# Fitting a minibinder to a DGQHR domain-containing protein

The site on this DGQHR domain-containing protein from Staphylococcaceae mixes oily and charged chemistry. Phenylalanines, leucines and isoleucines lie among arginines, lysines and glutamates, so a binder must cover nonpolar surface without stranding a charge away from water or a partner.

Target sequence: MNLYIIDGQHRVEALKELNIPLIDATIHENLTVEEEAEMYYGINDRPAKSPNSKGKSSLKFGDVAAIEIEEAVTNIGMKIDYDKNVNSDGYIMAYAALQNIHKRYGKDMLEIVLQVINSAYGKDKRNYQSFMMKGFADFISKFGSSIDLNHLINRLQDVGFEGFMQEVNKNKVSFSTKKESLPFTLVEIYNKRKHNKNKLDKRLLFI

Starting binder, with three helices: MLTFAEAFRRSQAALRALRANAPPERRARAERIVRSGSGYLRWIARNPDRVTDQELSDYLELVLRQL

This is the structural model for those sequences.
Amino acid sequence: MNLYIIDGQHRVEALKELNIPLIDATIHENLTVEEEAEMYYGINDRPAKSPNSKGKSSLKFGDVAAIEIEEAVTNIGMKIDYDKNVNSDGYIMAYAALQNIHKRYGKDMLEIVLQVINSAYGKDKRNYQSFMMKGFADFISKFGSSIDLNHLINRLQDVGFEGFMQEVNKNKVSFSTKKESLPFTLVEIYNKRKHNKNKLDKRLLFI
Amino acid sequence: MLTFAEAFRRSQAALRALRANAPPERRARAERIVRSGSGYLRWIARNPDRVTDQELSDYLELVLRQL
């Protein structure tokens, strides 16, 4: 392996030649470099000012994104803790994560993410931490219609929230963060009760 | 079909090549794939009985398509 890196310019070129037609197919990804950097490194997710305060103001001015975010949250019977002073079940405090999911994936994805989490675990405030909502969004976005949502919800209920967090933390040893380990953990939980032909291909998380 | 060890080593090399070859406009995507793919390979090393040689070889092919 290390020998290939030292000799690697020719081998890298040969690898490119083997994959030229397939690389062209994957170049048509919808995300820009800036959007990928924001998603992966959080470059634009730095809170110099509270995102919750900006979201509250945008809602008053009829901003479509803020309205759609409010609707997604109220559709599961919850509220947004705009001032970060309630800190109670039934409230979502991580407004920046709601904005991020809405911007990257749209209102329908945000609605599905919240509905799945609510169906699995209810209105406990821990369910709606940033890494939870973003990780579910990444998972659902990657696998789309391949997911049997009822099966996913049943499996999550069987494992329970504490069992799920234990698996996320266990996988964090390999993946560095809860946000990165959560989609993988979802695939593992989903696949355990599935026949091989109906399993999600976890390798898709890593390309 | 490659052996498990060969597929593992070549997957590491393919991820390094992806990082090294990424033009500026794709650098963030390449870093995301390298980070998550390296995490997957670390997980495989800790759980070798949960991934077949063919599954790892197939992952290598997926990474090569990203070059």

The structures and outcomes here are all predictions, with no binding measurements behind them. Each mutant is built from, and compared with, the incumbent, meaning the best design so far. Substitutions are always in the binder.

## 1. S36T and L67I

S36, in helix 2, rests against target F206, while the terminal L67 has no lasting target contact. Is S36T with L67I expected to enhance or reduce affinity?

It is expected to enhance it, and this mutant becomes the incumbent. T36 still meets F206, and I67 stays out of contact. The binder shifts, bringing its R32 near target K142 and losing the hydrogen bond from its Y59 to the F206 backbone. Threonine's extra methyl may improve the fit, but neither substitution is tested alone.

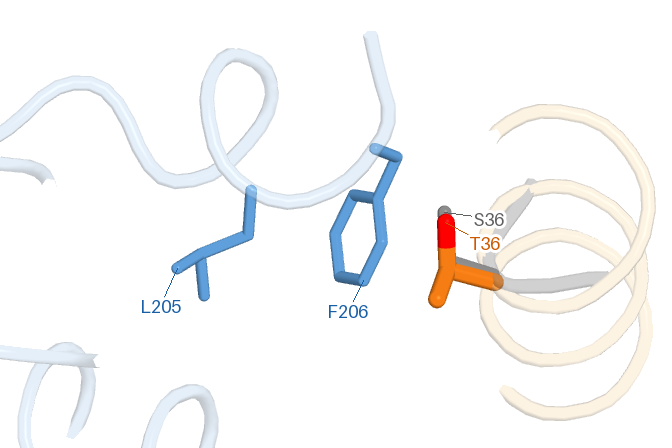
S36T beside target L205 and F206, with the old binder laid onto the new pose, the old side chain gray, the new one orange and target residues blue. Each close-up shows one of several predicted models, with close polar atoms joined by dashes; the text follows the consensus of the predictions, so the two can differ.

## 2. F4I, W43Y and R50K

F4 lies against target R11 and L15. W43 hydrogen-bonds to target N171 and covers S174, F175 and F184, while R50 pairs with target E188. For predicted binding, is F4I with W43Y and R50K an upgrade or a downgrade?

A downgrade. I4 only grazes R11, and K50 loses the salt bridge. Y43 keeps both phenylalanines and hydrogen-bonds to E188, but gives up N171 and S174. Each substitution sheds contacts, so any could contribute.

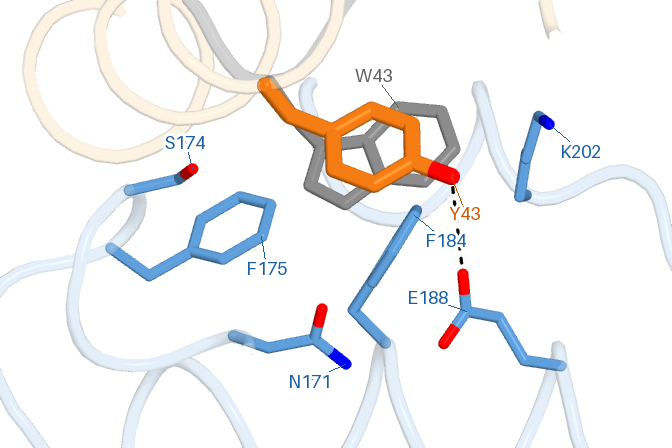
W43Y among target N171, S174, F175, F184 and E188.

## 3. G39S

G39, in helix 2, lightly brushes target S174 and F175. What is G39S predicted to do to complex formation?

Complex formation is predicted to be disfavoured. S39 presses on F175, the binder moves, and its R32 loses a hydrogen bond to the backbone of target I207. Glycine probably permits a close approach that even a small side chain disturbs.

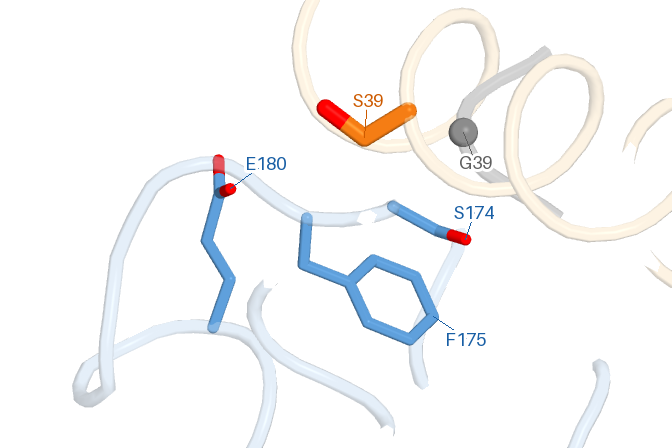
G39S near target S174, F175 and E180.

## 4. Y40S and R46L

In helix 2, Y40 nestles among target F184, K202, R203 and F206, and R46 leans on target V173. Are Y40S and R46L together expected to raise or lower affinity?

They are expected to lower it sharply, and the mutant cannot be placed reliably on the target. Removing a ring that spans so much surface is a plausible cause, although R46L may contribute.

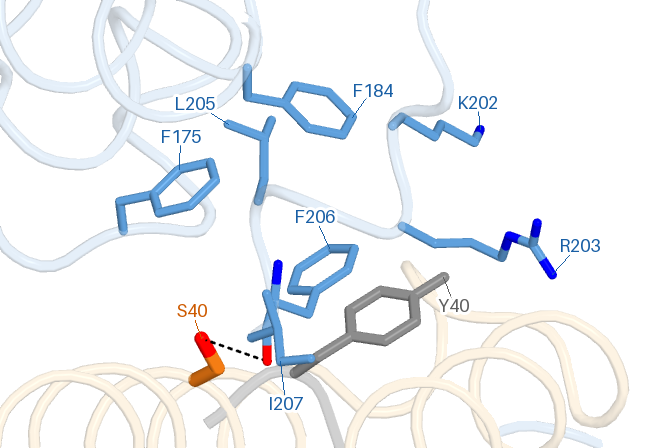
Y40S with target F184, K202, R203 and F206.

## 5. Q12H, R35K and D58A

Q12 skims target I20 and P21. R35 forms a salt bridge with target E180, and D58 forms one with target R203. Does combining Q12H, R35K and D58A upgrade or downgrade modelled binding?

It is a modelled downgrade. H12 contacts target I23, K35 pairs with target E35 and E180, and A58 hardly reaches R203. With salt bridges both gained and lost, the contacts offer no clear explanation.

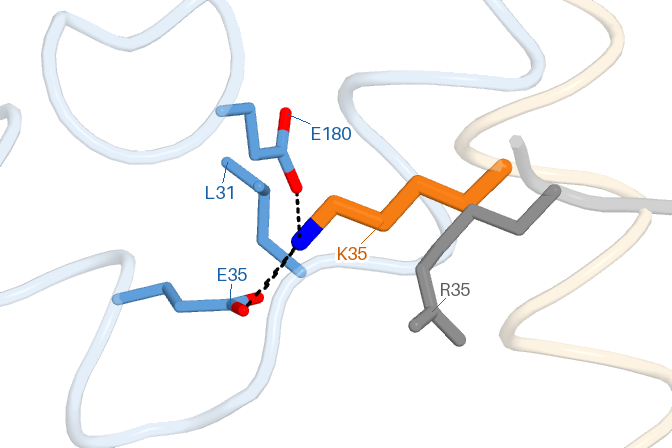
R35K near target L31, E35 and E180.

## 6. R35N

R35, in helix 2, lies along target E180 and pairs with its charge. How is R35N alone predicted to affect complex formation?

It is predicted to disfavour it. N35 makes no persistent target contact, and the pose changes. Asparagine is short and neutral, so the likely cost is the loss of arginine's reach and charge.

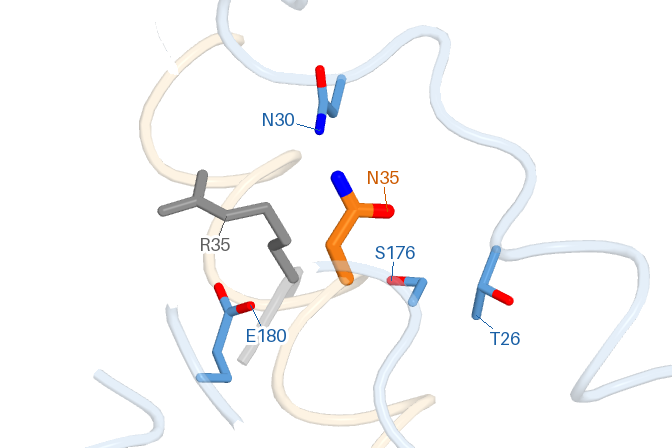
R35N with target T26, N30, S176 and E180.

## 7. S11T

S11, in helix 1, has no regular partner on the target. Is S11T expected to be affinity-enhancing or affinity-reducing?

It is expected to be strongly reducing. T11 and binder F8 both pick up target L18, but the binder repositions, separating its F8 from target I20 and its R32 from the backbone of target I207. The branched side chain may push helix 1 into a poorer arrangement, though the contacts do not explain so large a drop.

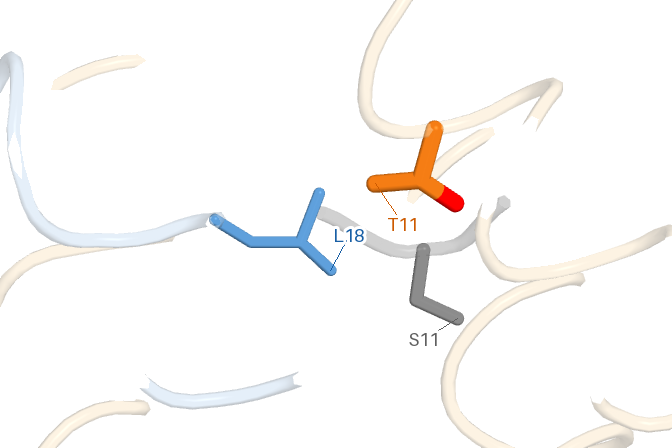
S11T beside target L18, with the old binder laid onto the new pose.

## 8. R35N, Y40R and L62I

R35 pairs with target E180, and Y40 sits among target F184, K202, R203 and F206. L62, in helix 3, touches target R203 and I207. Is the mutant carrying R35N, Y40R and L62I a predicted upgrade or downgrade?

A large predicted downgrade, with no dependable bound arrangement. R35N alone does less harm, which implicates at least one companion. Arginine at position 40 would replace an aromatic ring with a positive charge near K202 and R203, probably a poor match.

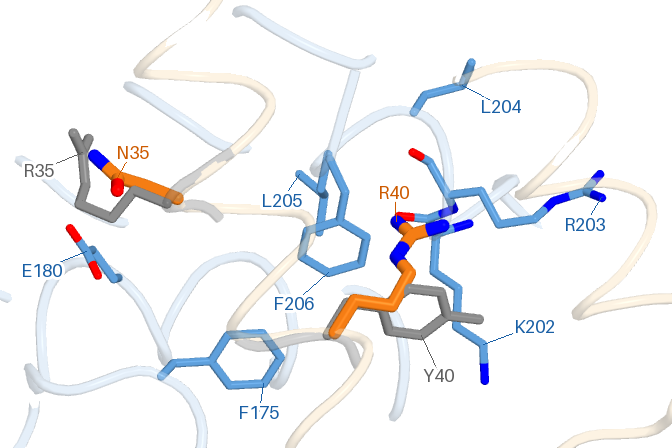
R35N and Y40R, laid onto the earlier design's pose, near target E180, K202, R203 and F206.

## 9. Q12A and R42W

Q12 makes glancing contact with target I20 and P21. R42, in helix 2, rests on target S174 and hydrogen-bonds to its backbone. What is the prediction for complex formation with Q12A and R42W?

It is predicted to be heavily disfavoured. A12 just reaches target I23, while W42 contacts target D24, I27 and S174 without the hydrogen bond. Binder W43 also loses its bond to target N171. The rigid indole may unsettle these polar contacts, but its effect cannot be separated from that of Q12A.

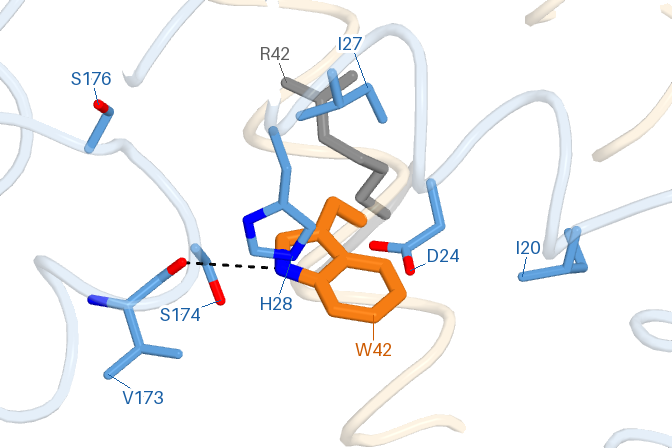
R42W among target D24, I27, V173 and S174.

## 10. R35H and Y40L

R35 bridges to target E180, and Y40 spans target F184, K202, R203 and F206. Should R35H with Y40L be expected to enhance or reduce affinity?

A large reduction is expected. H35 hydrogen-bonds to E180 in place of the salt bridge, and L40 retains only F206. Weaker charge pairing and reduced coverage may both matter, since histidine is mostly neutral and leucine lacks tyrosine's broad face.

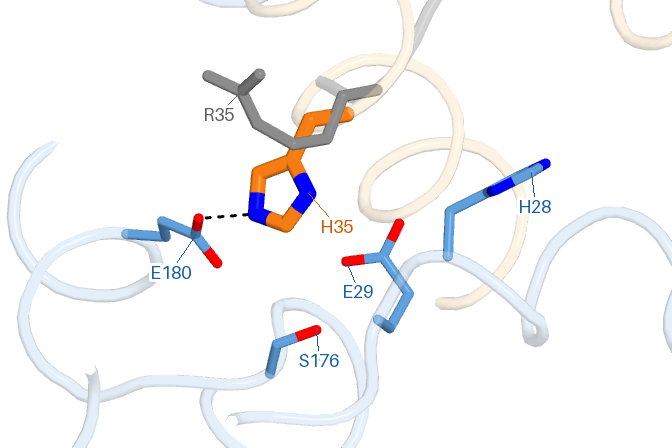
R35H near target H28, E29, S176 and E180.

## 11. L62M

L62 lies against target R203 and the terminal I207. For computed binding, is L62M an upgrade or a downgrade?

An upgrade, and L62M joins the incumbent. M62 keeps both partners, and binder Y59 regains its hydrogen bond to the backbone of target F206, although some contacts elsewhere lapse, including binder Y40 with target K202. Flexible, unbranched methionine may let helix 3 settle more comfortably against the end of the target chain.

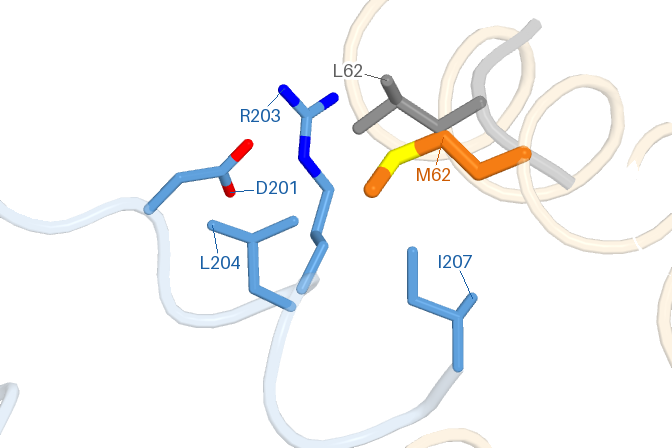
L62M beside target D201, R203, L204 and I207.

## 12. W43F, Y59E and Q66F

W43 covers target S174, F175 and F184 and hydrogen-bonds to N171. Y59 lies on target R203 and F206, bonding to the latter's backbone, and Q66 touches target I207. How are W43F, Y59E and Q66F predicted to change complex formation?

They are predicted to disfavour it severely, and no trustworthy pose emerges. Phenylalanine lacks tryptophan's size and hydrogen-bond donor, and glutamate lacks tyrosine's ring. Weakening both aromatic contacts is a reasonable explanation, though each substitution's share is unknown.

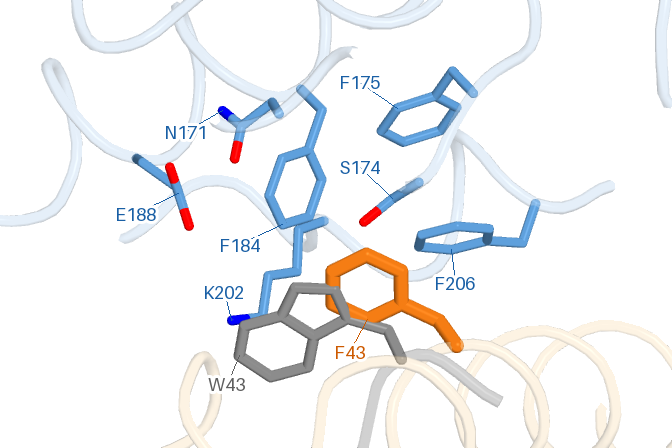
W43F among target N171, S174, F175 and F184.

## 13. R16V, V51I and D58G

R16, in helix 1, makes no sustained target contact. The backbone of loop residue V51 hydrogen-bonds to target R11, and D58 pairs with target R203. Are R16V, V51I and D58G expected to strengthen or weaken affinity?

They are expected to strengthen it, and all three enter the incumbent. V16 stays out of contact, I51 keeps the backbone bond, and G58 gives up the salt bridge. Binder P48 regains a backbone hydrogen bond to R11 that lapsed with L62M. A better-seated loop may be responsible, but no single substitution can be credited. The D58 salt bridge appears dispensable in this combination.

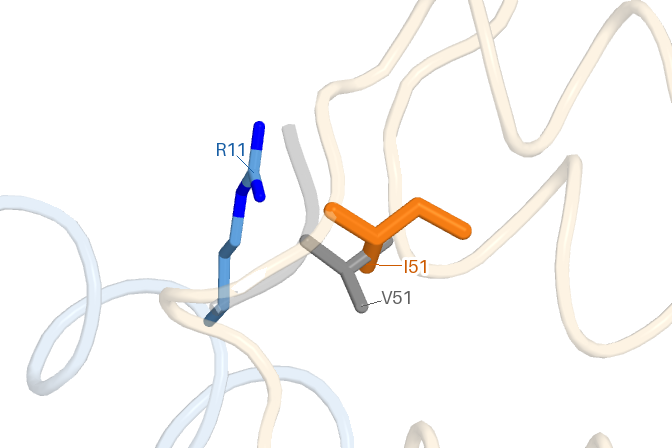
V51I beside target R11.

## 14. R46K, R50I and D53V

R46 touches target V173, R50 pairs with target E188 while lying near K170, and D53 pairs with target R11. Do R46K, R50I and D53V amount to an upgrade or a downgrade in predicted binding?

A steep downgrade. K46 and V53 lose steady contact, and I50 makes only a backbone hydrogen bond to target K202. The binder shifts, pulling its Y40 off target F184 and its R42 off target S174. The lost salt bridges may have helped hold helix 2 in position.

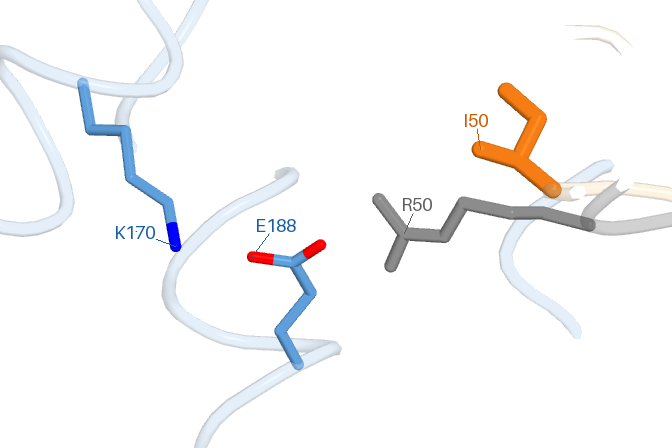
R50I near target K170 and E188.

## 15. A5E

A5, in helix 1, is in faint contact with target A14 and L18. What effect is A5E predicted to have on complex formation?

It is predicted to leave it essentially unaffected, so the incumbent stays. E5 now lies against L18, while binder F8 loses its contact with that residue. The two changes may roughly cancel.

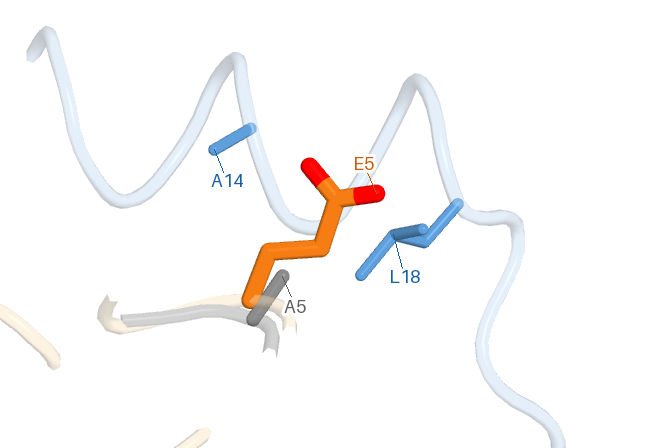
A5E beside target A14 and L18.

## 16. P48V and D49S

In the loop, P48 rests on target R11 and V12 and hydrogen-bonds to R11 through its backbone. D49 only brushes R11. Is P48V with D49S expected to enhance or reduce affinity?

It is expected to do neither, and the pair is not kept. V48 preserves proline's contacts and adds target G8, while S49 skims target Y4, G8 and R11. A bond made by the backbone can survive a change of side chain, which may explain the tolerance.

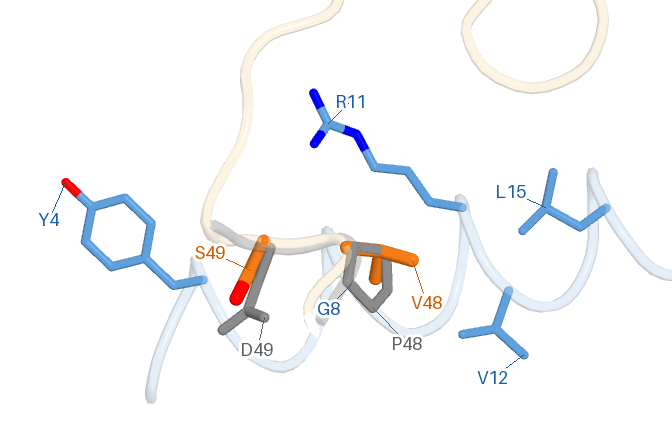
P48V and D49S near target Y4, G8, R11 and V12.

## What this target wants from a binder

The best design is mutant 13, which carries R16V, S36T, V51I, D58G, L62M and L67I. It is predicted to bind far better than the start, and its interface is modelled with confidence.

Final sequence: MLTFAEAFRRSQAALVALRANAPPERRARAERIVRTGSGYLRWIARNPDRITDQELSGYLEMVLRQI

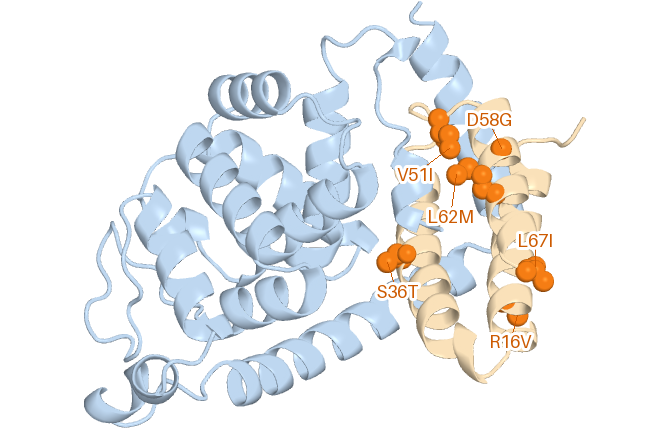
The whole final complex, with the target pale blue, the binder pale orange and side chains that differ from the start as orange spheres.

The predictions favour a core of large aromatics: binder Y40 against target F184, R203 and F206, binder W43 against target S174, F175 and F184, and binder Y59 against target R203 and F206. Every mutant replacing one of them fares worse, though always alongside other substitutions. Single substitutions support glycine over serine at binder position 39, serine over threonine at 11, and flexible methionine over leucine at 62, where it finally meets target R203, L204 and I207.

Around that core, they favour long, positive side chains, with binder R35 reaching target E180, binder R42 the backbone of target S174, and binder R50 target E188. Only R35 is tested alone. Target R11 is met by binder D53 and by the binder's loop backbone at 48 and 51, where some side-chain variation is tolerated. Binder F4 and F8 cover the nonpolar patch around target L15.

The predictions argue against shrinking the aromatics, adding bulk at binder positions 11 and 39, or stripping the charges at 35, 42, 50 and 53, even when the replacement gains a contact of its own.